The nanobody reviewed here covered a patch of Fusibacter thioredoxin where a short helix ran into an exposed loop, with a strand alongside. The surface mixed hydrophobic side chains with arginines and open backbone groups. Every structure and binding outcome below was a prediction from a modelled complex, and none was measured.

Target sequence: MIELSKENFQEEVISKNGLVIVDFFGDGCEPCKALMPEFEAIASEFNGKAHFGKLNTTAERKLAISQRVLGIPTVVFYKDGQRIAECTKEAANRQVIVENILKHL

Starting nanobody: QVQLVESGGGLVQAGDSLRLSCAASGRTDGIYLMGWFRQAPGKERERVASIDVDGLGTDYADSVKGRFTISRDNAKRTLYLQMNTLKPEDTAVYYCAASDDNFETYWGQGTQVTVSS

Structure prediction before any mutation:
């Protein structure tokens, strides 16, 4: 799983072929902290089938705004550089994330 | 801290226009993104349009491009959605949303739009 920033987002997400899943989180966000271990486990389960990244909205506020992130945690699904799905807050859970991955592989 | 109240929904015929309004009140400083979302029965809530509060950037779902226009009146703290050439598939509850710079999200209670063929 890669840490995303304004320096690598284009290469790792926008210009990346295939499915890229990004966890937008922030400092002091308790639901984000609860999600991260599950997101890492999912990333391990789909290793070699999809790409996974995380973005700290506290550190990369302008980048998060440019991606129209409504609230945190938000998991955004990119396919060939295009936003194809998102799930936010309570909808950002293991079941919903896995369902979206399987739908778009 | 932010309250959003939608209005302007109703029952219309295919091809008609409607204009939705969203009045924002409370502490609106720090809001960076506002938008319109909709939820049809049995479907997930989807983004229809969004607008940057500090910039001129707008974003639209592909299904509404060219038909819907989002706009803001900063003086009245009001968000609008002009919906032209309405189709039955536009039938949904429409929600106003705002996000602050801490990524906290505020939602209105929604307004029903029903488009009959």
């Amino acid at each position: 799983m890669i840490e995303l920033s304004k320096e690598n987002f284009q290469e790792e997400v926008i210009s990346k072929n295939g499915l890229v899943i990004v966890d937008f989180f922030g400092d002091g966000c308790e639901p984000c902290k609860a999600l991260m271990p599950e997101f890492e486990a999912i990333a391990s389960e789909f290793n070699g089938k999809a790409h996974f990244g995380k973005l700290n909205t506290t550190a990369e506020r302008k980048l998060a705004i440019s991606q129209r992130v409504l609230g945190i945690p938000t998991v955004v699904f990119y396919k060939d550089g295009q936003r194809i799905a998102e799930c936010t807050k309570e909808a950002a859970n293991r079941q919903v994330i896995v369902e979206n991955i399987l739908k778009h592989l | 801290q932010v309250q959003l109240v939608e209005s302007g929904g109703g029952l219309v015929q295919a091809g008609d226009s409607l204009r939705l309004s969203c009045a924002a009140s409370g502490r609106t400083d720090g809001i960076y993104l506002m938008g319109w979302f909709r939820q049809a029965p049995g479907k997930e809530r989807e983004r229809v349009a969004s607008i940057d509060v500090d910039g001129l950037g707008t974003d639209y779902a592909d299904s509404v491009k060219g038909r819907f226009t989002i706009s803001r009146d900063n003086a009245k703290r009001t968000l609008y959605l002009q919906m032209n050439t309405l189709k039955p598939e536009d039938t949904a509850v429409y929600y106003c949303a705002a996000s602050d710079d801490n990524f906290e999200t505020y939602w209105g209670q929604g307004t029903q739009v029903t488009v009959s063929s």

Residues are numbered sequentially along each chain, without an antibody scheme. At the start, the binder's Phe37, Ser99, Thr105 and Trp107 surrounded target Leu70, while its Phe103 lay between the target's helix and loop. Binder Leu33, Arg47 and Asp52 met target Arg68, and binder Tyr32 rested on target Ile65. Each variant was built on the working design, the best found up to that point, and compared with it.

When F103L was introduced into CDR3, predicted binding was weakened. The phenylalanine had packed against target Thr57, Ala64, Val69, Gly71 and Ile72, and with leucine the complex had no reliable pose. Leucine is also hydrophobic, but it may have been too small to span that surface. Phe103 stayed.

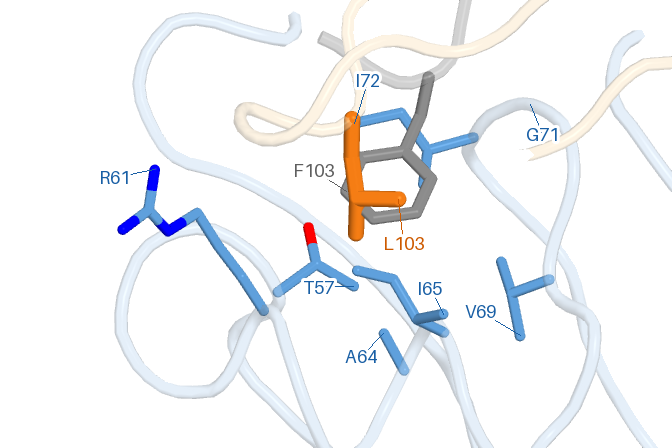
F103L beside target Thr57, Ala64, Val69 and Ile72, with the old side chain gray, the new one orange and the target's residues blue. These views use one predicted model apiece and draw its polar contacts as dashes; the discussion ignores those that don't recur across predictions.

G57A, in CDR2, pushed predicted binding upward and entered the working design. Glycine and alanine both only grazed target Arg68, though binder Phe103 gained packing on target Arg61. The local contacts did not explain the gain; alanine may have steadied the loop by restricting its backbone.

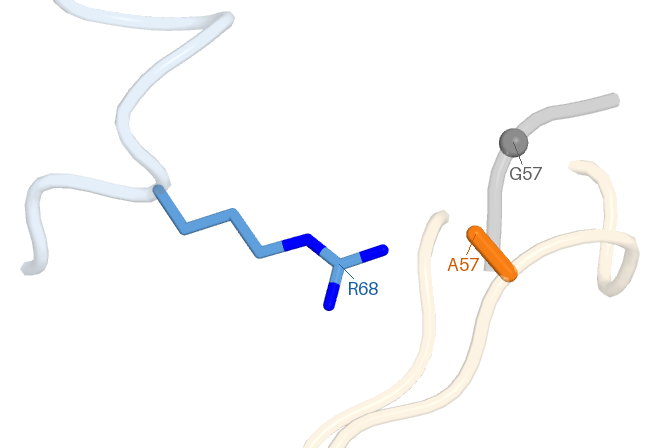
G57A near target Arg68.

The D52I variant was expected to bind more strongly than the working design, and it was carried forward. In CDR2, a salt bridge to target Arg68 gave way to packing on both that residue and target Ile65. Binder Arg47 picked up a hydrogen bond to the Arg68 backbone, while binder Tyr32 lost one to the backbone of target Val69. Covering the arginine's aliphatic stem and the nearby isoleucine was apparently worth more than the charge pair.

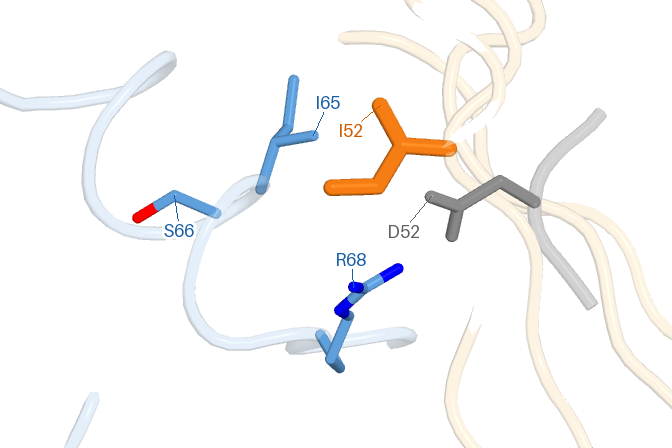
D52I with target Ile65, Ser66 and Arg68.

With T58W and S99I introduced together, predicted binding was greatly weakened and no dependable pose emerged. Thr58 in CDR2 had only brushed target Arg68, whereas Ser99 in CDR3 had packed on target Leu70 and hydrogen-bonded to its backbone. Either larger side chain could have been responsible, and neither was kept.

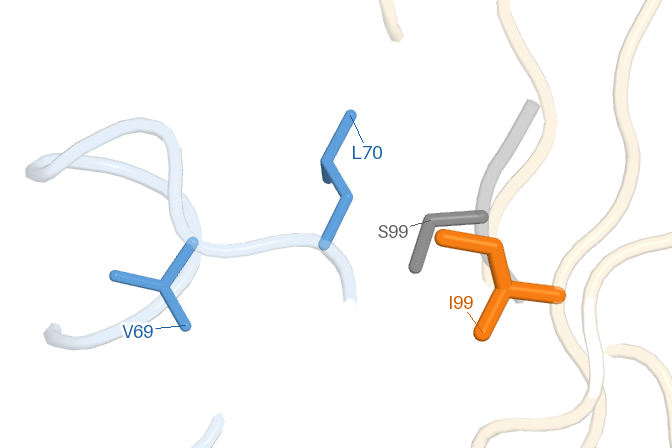
S99I next to target Val69 and Leu70.

Pairing I52D with F103L drove predicted binding far downward, again without a trustworthy pose. The pair removed the isoleucine that covered target Ile65 and Arg68, along with the ring that bridged helix and loop. The loss agreed with the earlier single edits at both positions, and the working design stood.

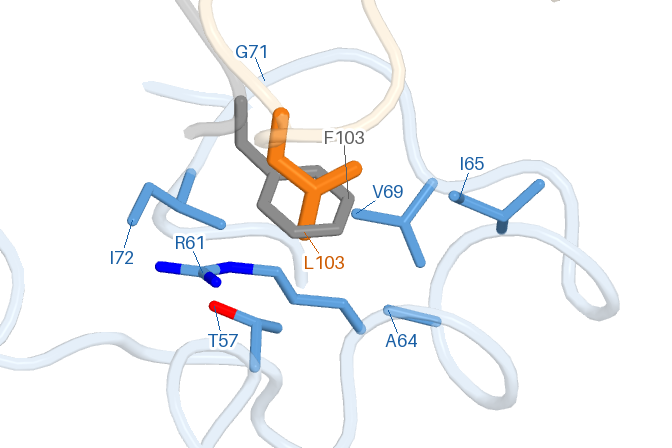
F103L among target Thr57, Arg61, Ala64, Val69 and Ile72.

T58W alone was expected to bind more weakly than the working design and was dropped. Tryptophan reached target Arg68 no better than threonine had. Binder Tyr32 regained its bond to target Val69, but binder Ile52 left target Ile65 and binder Phe103 left target Arg61. This milder loss suggested that S99I had contributed to the earlier, larger one.

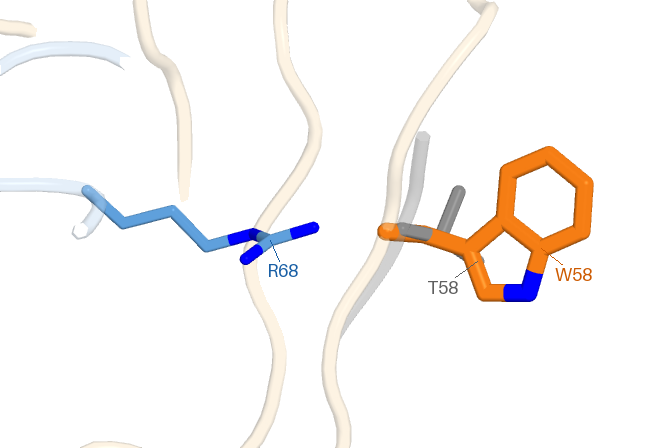
T58W near target Arg68.

When Y32K and S99A were introduced, predicted binding improved, and both were adopted. Lys32 in CDR1 packed on target Ile65 as tyrosine had, probably through its methylene chain. Ala99 gave up serine's hydrogen bond but still packed on target Leu70. New hydrogen bonds joined binder Ser50 to target Arg68 and binder Asn102 to target Arg61. Slimmer side chains may have let the surfaces settle together, though neither edit could be credited alone.

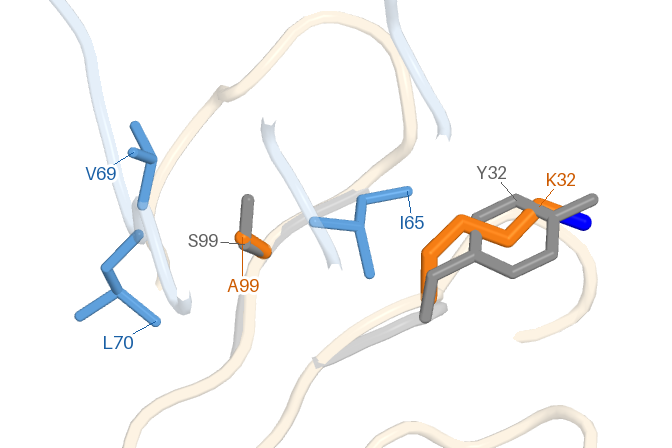
S99A and Y32K with target Ile65, Val69 and Leu70.

K32W sent predicted binding sharply downward, so the lysine remained. It had lain against target Ile65, and its replacement left the binder without a credible pose. A rigid indole was probably too large for a site that had accommodated tyrosine and lysine.

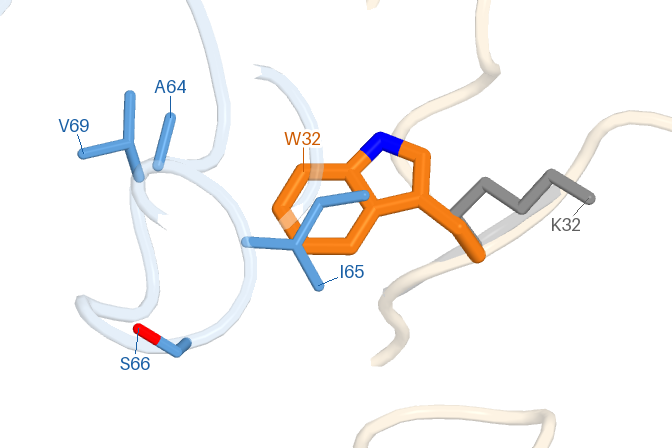
K32W, laid onto the earlier design's pose, beside target Ala64, Ile65, Ser66 and Val69.

The I51E variant was predicted to bind less well than the working design and was set aside. Ile51 in CDR2 had scarcely touched target Arg68, and glutamate made no lasting target contact. Binder Ser50 and the backbone of binder Ala57 both lost hydrogen bonds to that arginine. Position 51 usually faces a nanobody's core, so a charge there may have unsettled the loop.

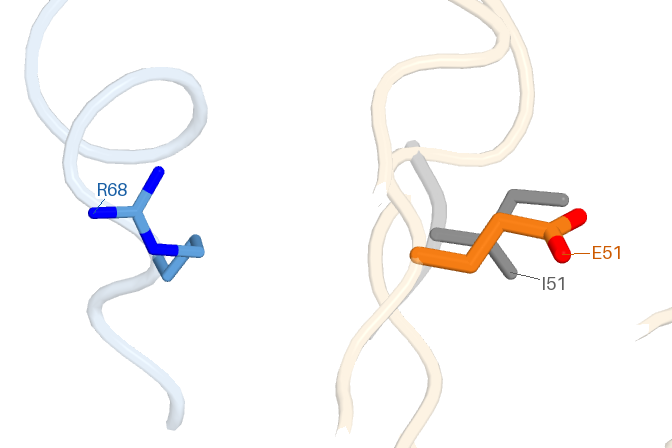
I51E near target Arg68.

When I52V and A99W were combined, predicted binding was severely weakened, and both were discarded. Valine shortened the side chain on target Ile65 and Arg68, while tryptophan placed a large ring where a methyl group had met target Leu70. Crowding at position 99 was plausible, but no reliable pose was available and the edits were not separated.

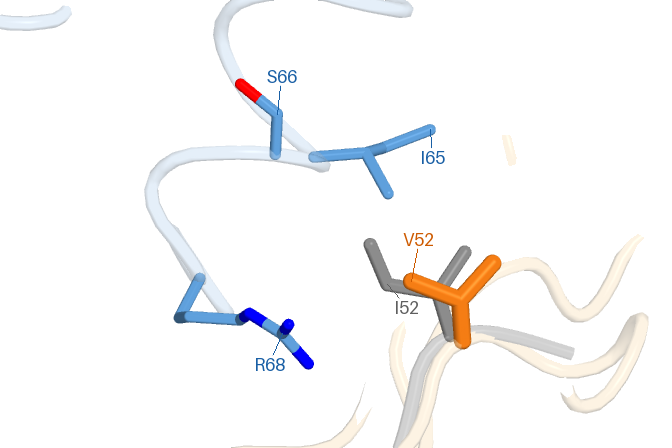
I52V, laid onto the earlier design's pose, with target Ile65, Ser66 and Arg68.

S50Y, in CDR2, moved predicted binding downward and was not retained. Tyrosine packed on target Arg68 in place of serine's hydrogen bond, and binder Asp59 gained a salt bridge to that arginine. However, binder Ala57 lost its backbone bond to it, and binder Ala97 came off target Leu70. The ring seemed to disturb a fit that the small hydroxyl had suited.

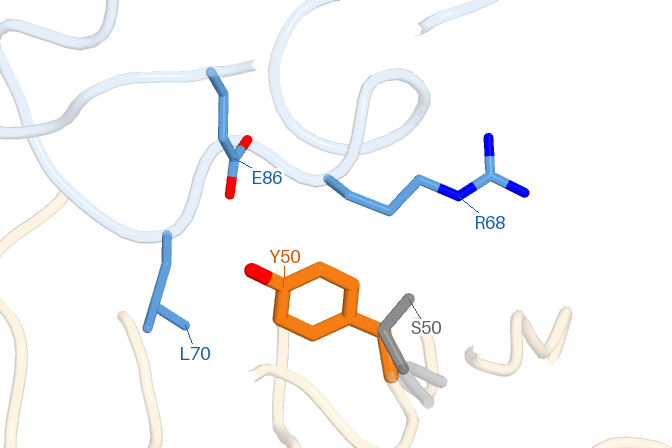
S50Y with target Arg68, Leu70 and Glu86.

The I51K variant was expected to bind far more weakly than the working design, which kept Ile51. Like glutamate, lysine made no steady target contact and cost the bonds from binder Ser50 and Ala57 to target Arg68. Binder Ala97 also left target Leu70, although binder Leu33 reached target Ile65 and binder Asp59 paired with target Arg68. Losses with both charges pointed to a structural role for the isoleucine.

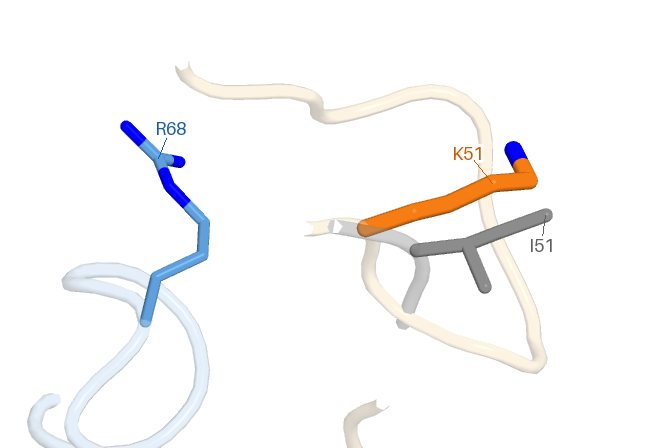
I51K near target Arg68.

When F103T was introduced, predicted binding fell, and phenylalanine was kept. Of the ring's broad footprint, threonine retained only target Arg61. Binder Ala99 lost its packing on target Leu70, and binder Thr105 its hydrogen bond there. Framework residues Phe37 and Glu44 reached target Thr88 and Ala91, suggesting that the binder shifted without its aromatic anchor.

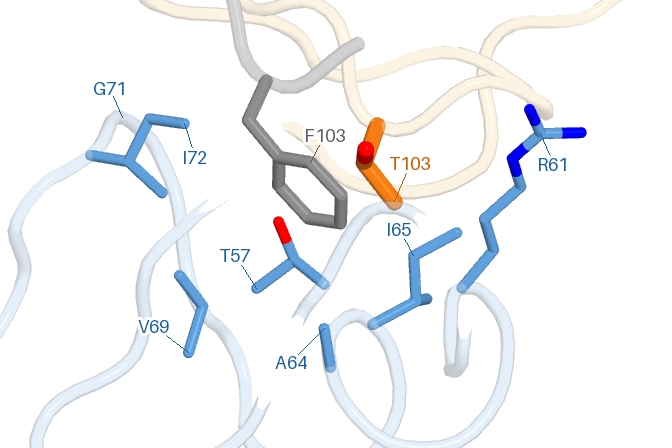
F103T among target Thr57, Arg61, Ala64, Val69 and Ile72.

L33A, in CDR1, pushed predicted binding steeply downward and was rejected. Leucine had packed on target Arg68 and Leu70, whereas alanine only skimmed target Ile65 and Leu70. Binder Ser50 and Ala57 lost their bonds to the arginine, binder Ala99 left Leu70, and the framework picked up contacts further along the target. Leu33 appeared to brace both parts of the interface.

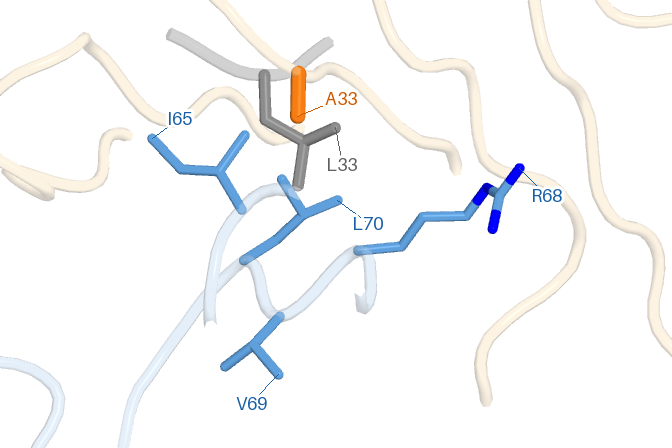
L33A with target Ile65, Arg68, Val69 and Leu70.

The D101E variant was expected to bind on par with the working design, so Asp101 stayed. Both versions of this CDR3 residue hydrogen-bonded to target Arg61 through their backbone, which probably explained why a longer side chain mattered so little.

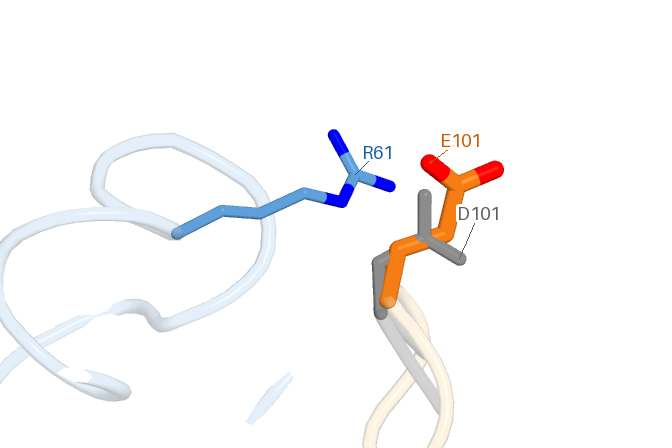
D101E beside target Arg61.

When A57S and N102D were introduced, predicted binding improved, and the pair joined the working design. Ser57 kept the backbone hydrogen bond to target Arg68 and added another through its hydroxyl. In CDR3, Asp102 turned a hydrogen bond with target Arg61 into a salt bridge. Each modest change complemented an arginine, but their individual shares remained unknown.

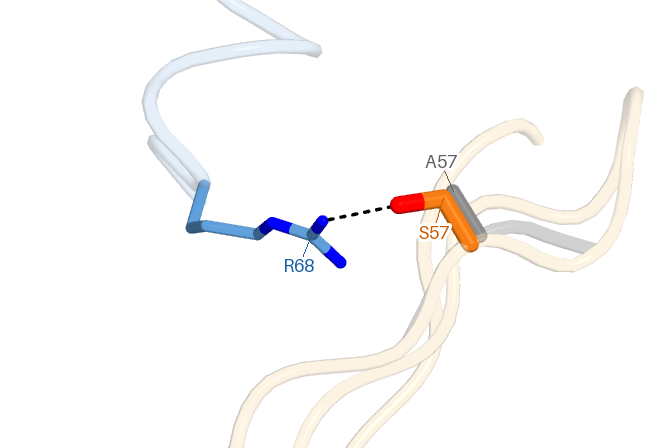
A57S beside target Arg68.

A99G with F103Y drove predicted binding far downward, and neither was kept. Glycine all but lost contact with target Leu70. Tyrosine preserved much of the ring's packing and hydrogen-bonded to the backbone of target Thr57, but no longer lay against target Arg61 or Ile65. Binder Ser50's bond to target Arg68 and binder Asp102's salt bridge also disappeared. The missing methyl, the added hydroxyl or both could have been the cause.

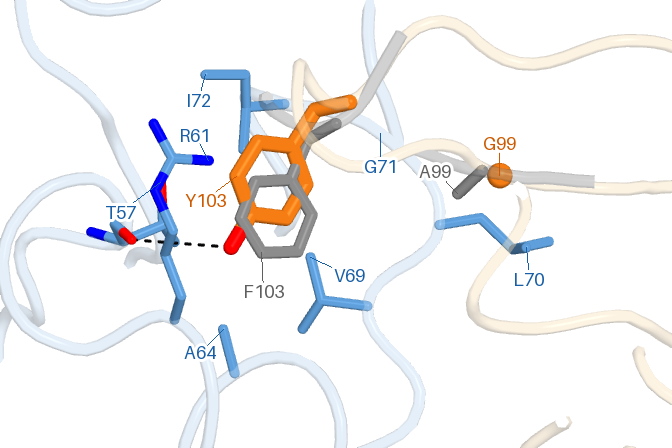
F103Y and A99G with target Thr57, Arg61, Ala64, Val69, Leu70 and Ile72.

The variant carrying G30S and A99V was predicted to bind about as well as the working design, which remained unchanged. Position 30 in CDR1 had no steady target contact either way. Val99 kept target Leu70 and reached target Ile65, but binder Ile52 lost that isoleucine, and binder Arg47 and Asp101 lost hydrogen bonds. These and other gains and losses appeared to cancel.

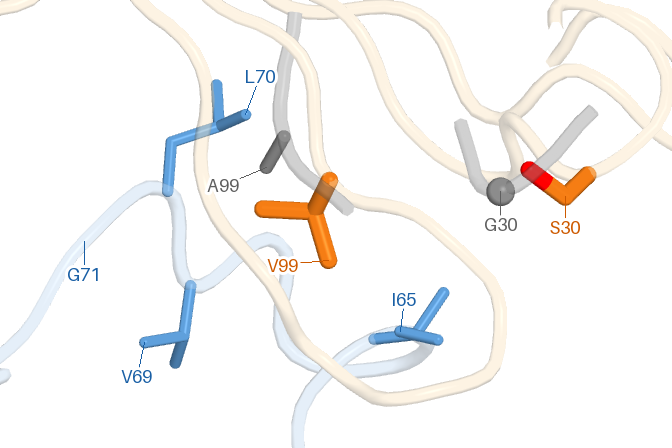
A99V and G30S, shown with target Ile65, Val69, Leu70 and Gly71.

When K32I and S50Y were introduced together, predicted binding dropped sharply, with no convincing pose. The edits replaced the flexible chain on target Ile65 and the hydroxyl bonded to target Arg68. S50Y had been unfavorable alone, and the branched isoleucine may have added to the loss. Neither was retained.

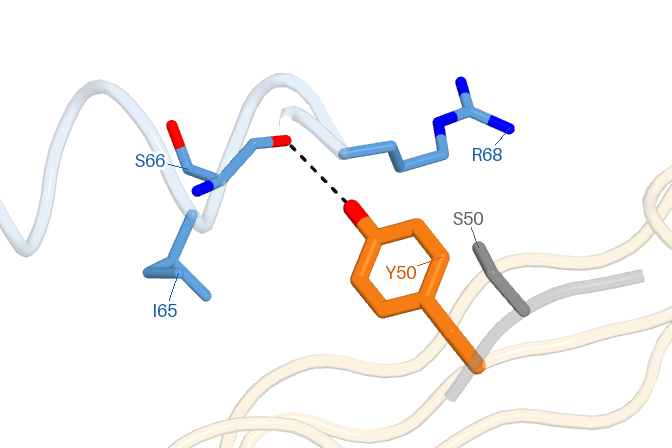
S50Y with target Ile65, Ser66 and Arg68.

The best design overall therefore differed from the start by Y32K, D52I, G57S, S99A and N102D. It was predicted to bind far better than the starting nanobody, and its interface was modelled with confidence.

Final nanobody: QVQLVESGGGLVQAGDSLRLSCAASGRTDGIKLMGWFRQAPGKERERVASIIVDGLSTDYADSVKGRFTISRDNAKRTLYLQMNTLKPEDTAVYYCAAADDDFETYWGQGTQVTVSS

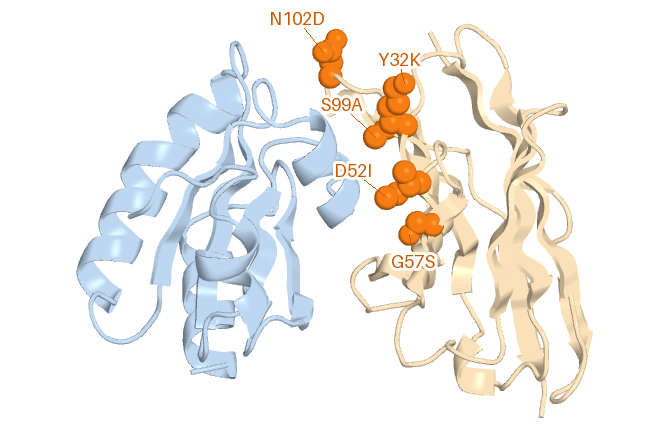
The whole final complex, with the target pale blue, the binder pale orange and the side chains that differ from the start as orange spheres.

The predictions favored a binder that gripped the target's helix and loop with closely fitted hydrophobic side chains. Phenylalanine at binder position 103 spanned the surface around target Ala64, Val69 and Ile72. Target Leu70 was enclosed by binder Leu33, Phe37, Ala97, Thr105 and Trp107, with a compact residue at position 99, either alanine or possibly valine. Target Ile65 was well served by binder Ile52 and Lys32.

The target's arginines called for polar partners as well. Arg68 was best met by packing from binder Leu33 and Ile52 and hydrogen bonds from serines at binder positions 50 and 57. Target Arg61 paired with binder Asp102 and the backbone of binder residue 101, while binder Arg47 and Asp59 formed salt bridges with target Glu86 and Arg83, respectively. The predictions disfavored shrinking binder Leu33 or Phe103, placing a charge at 51, restoring aspartate at 52, and introducing tryptophan at 32 or 58 or tyrosine at 50. Larger residues than valine at 99 also looked risky, although they were tried only alongside other edits.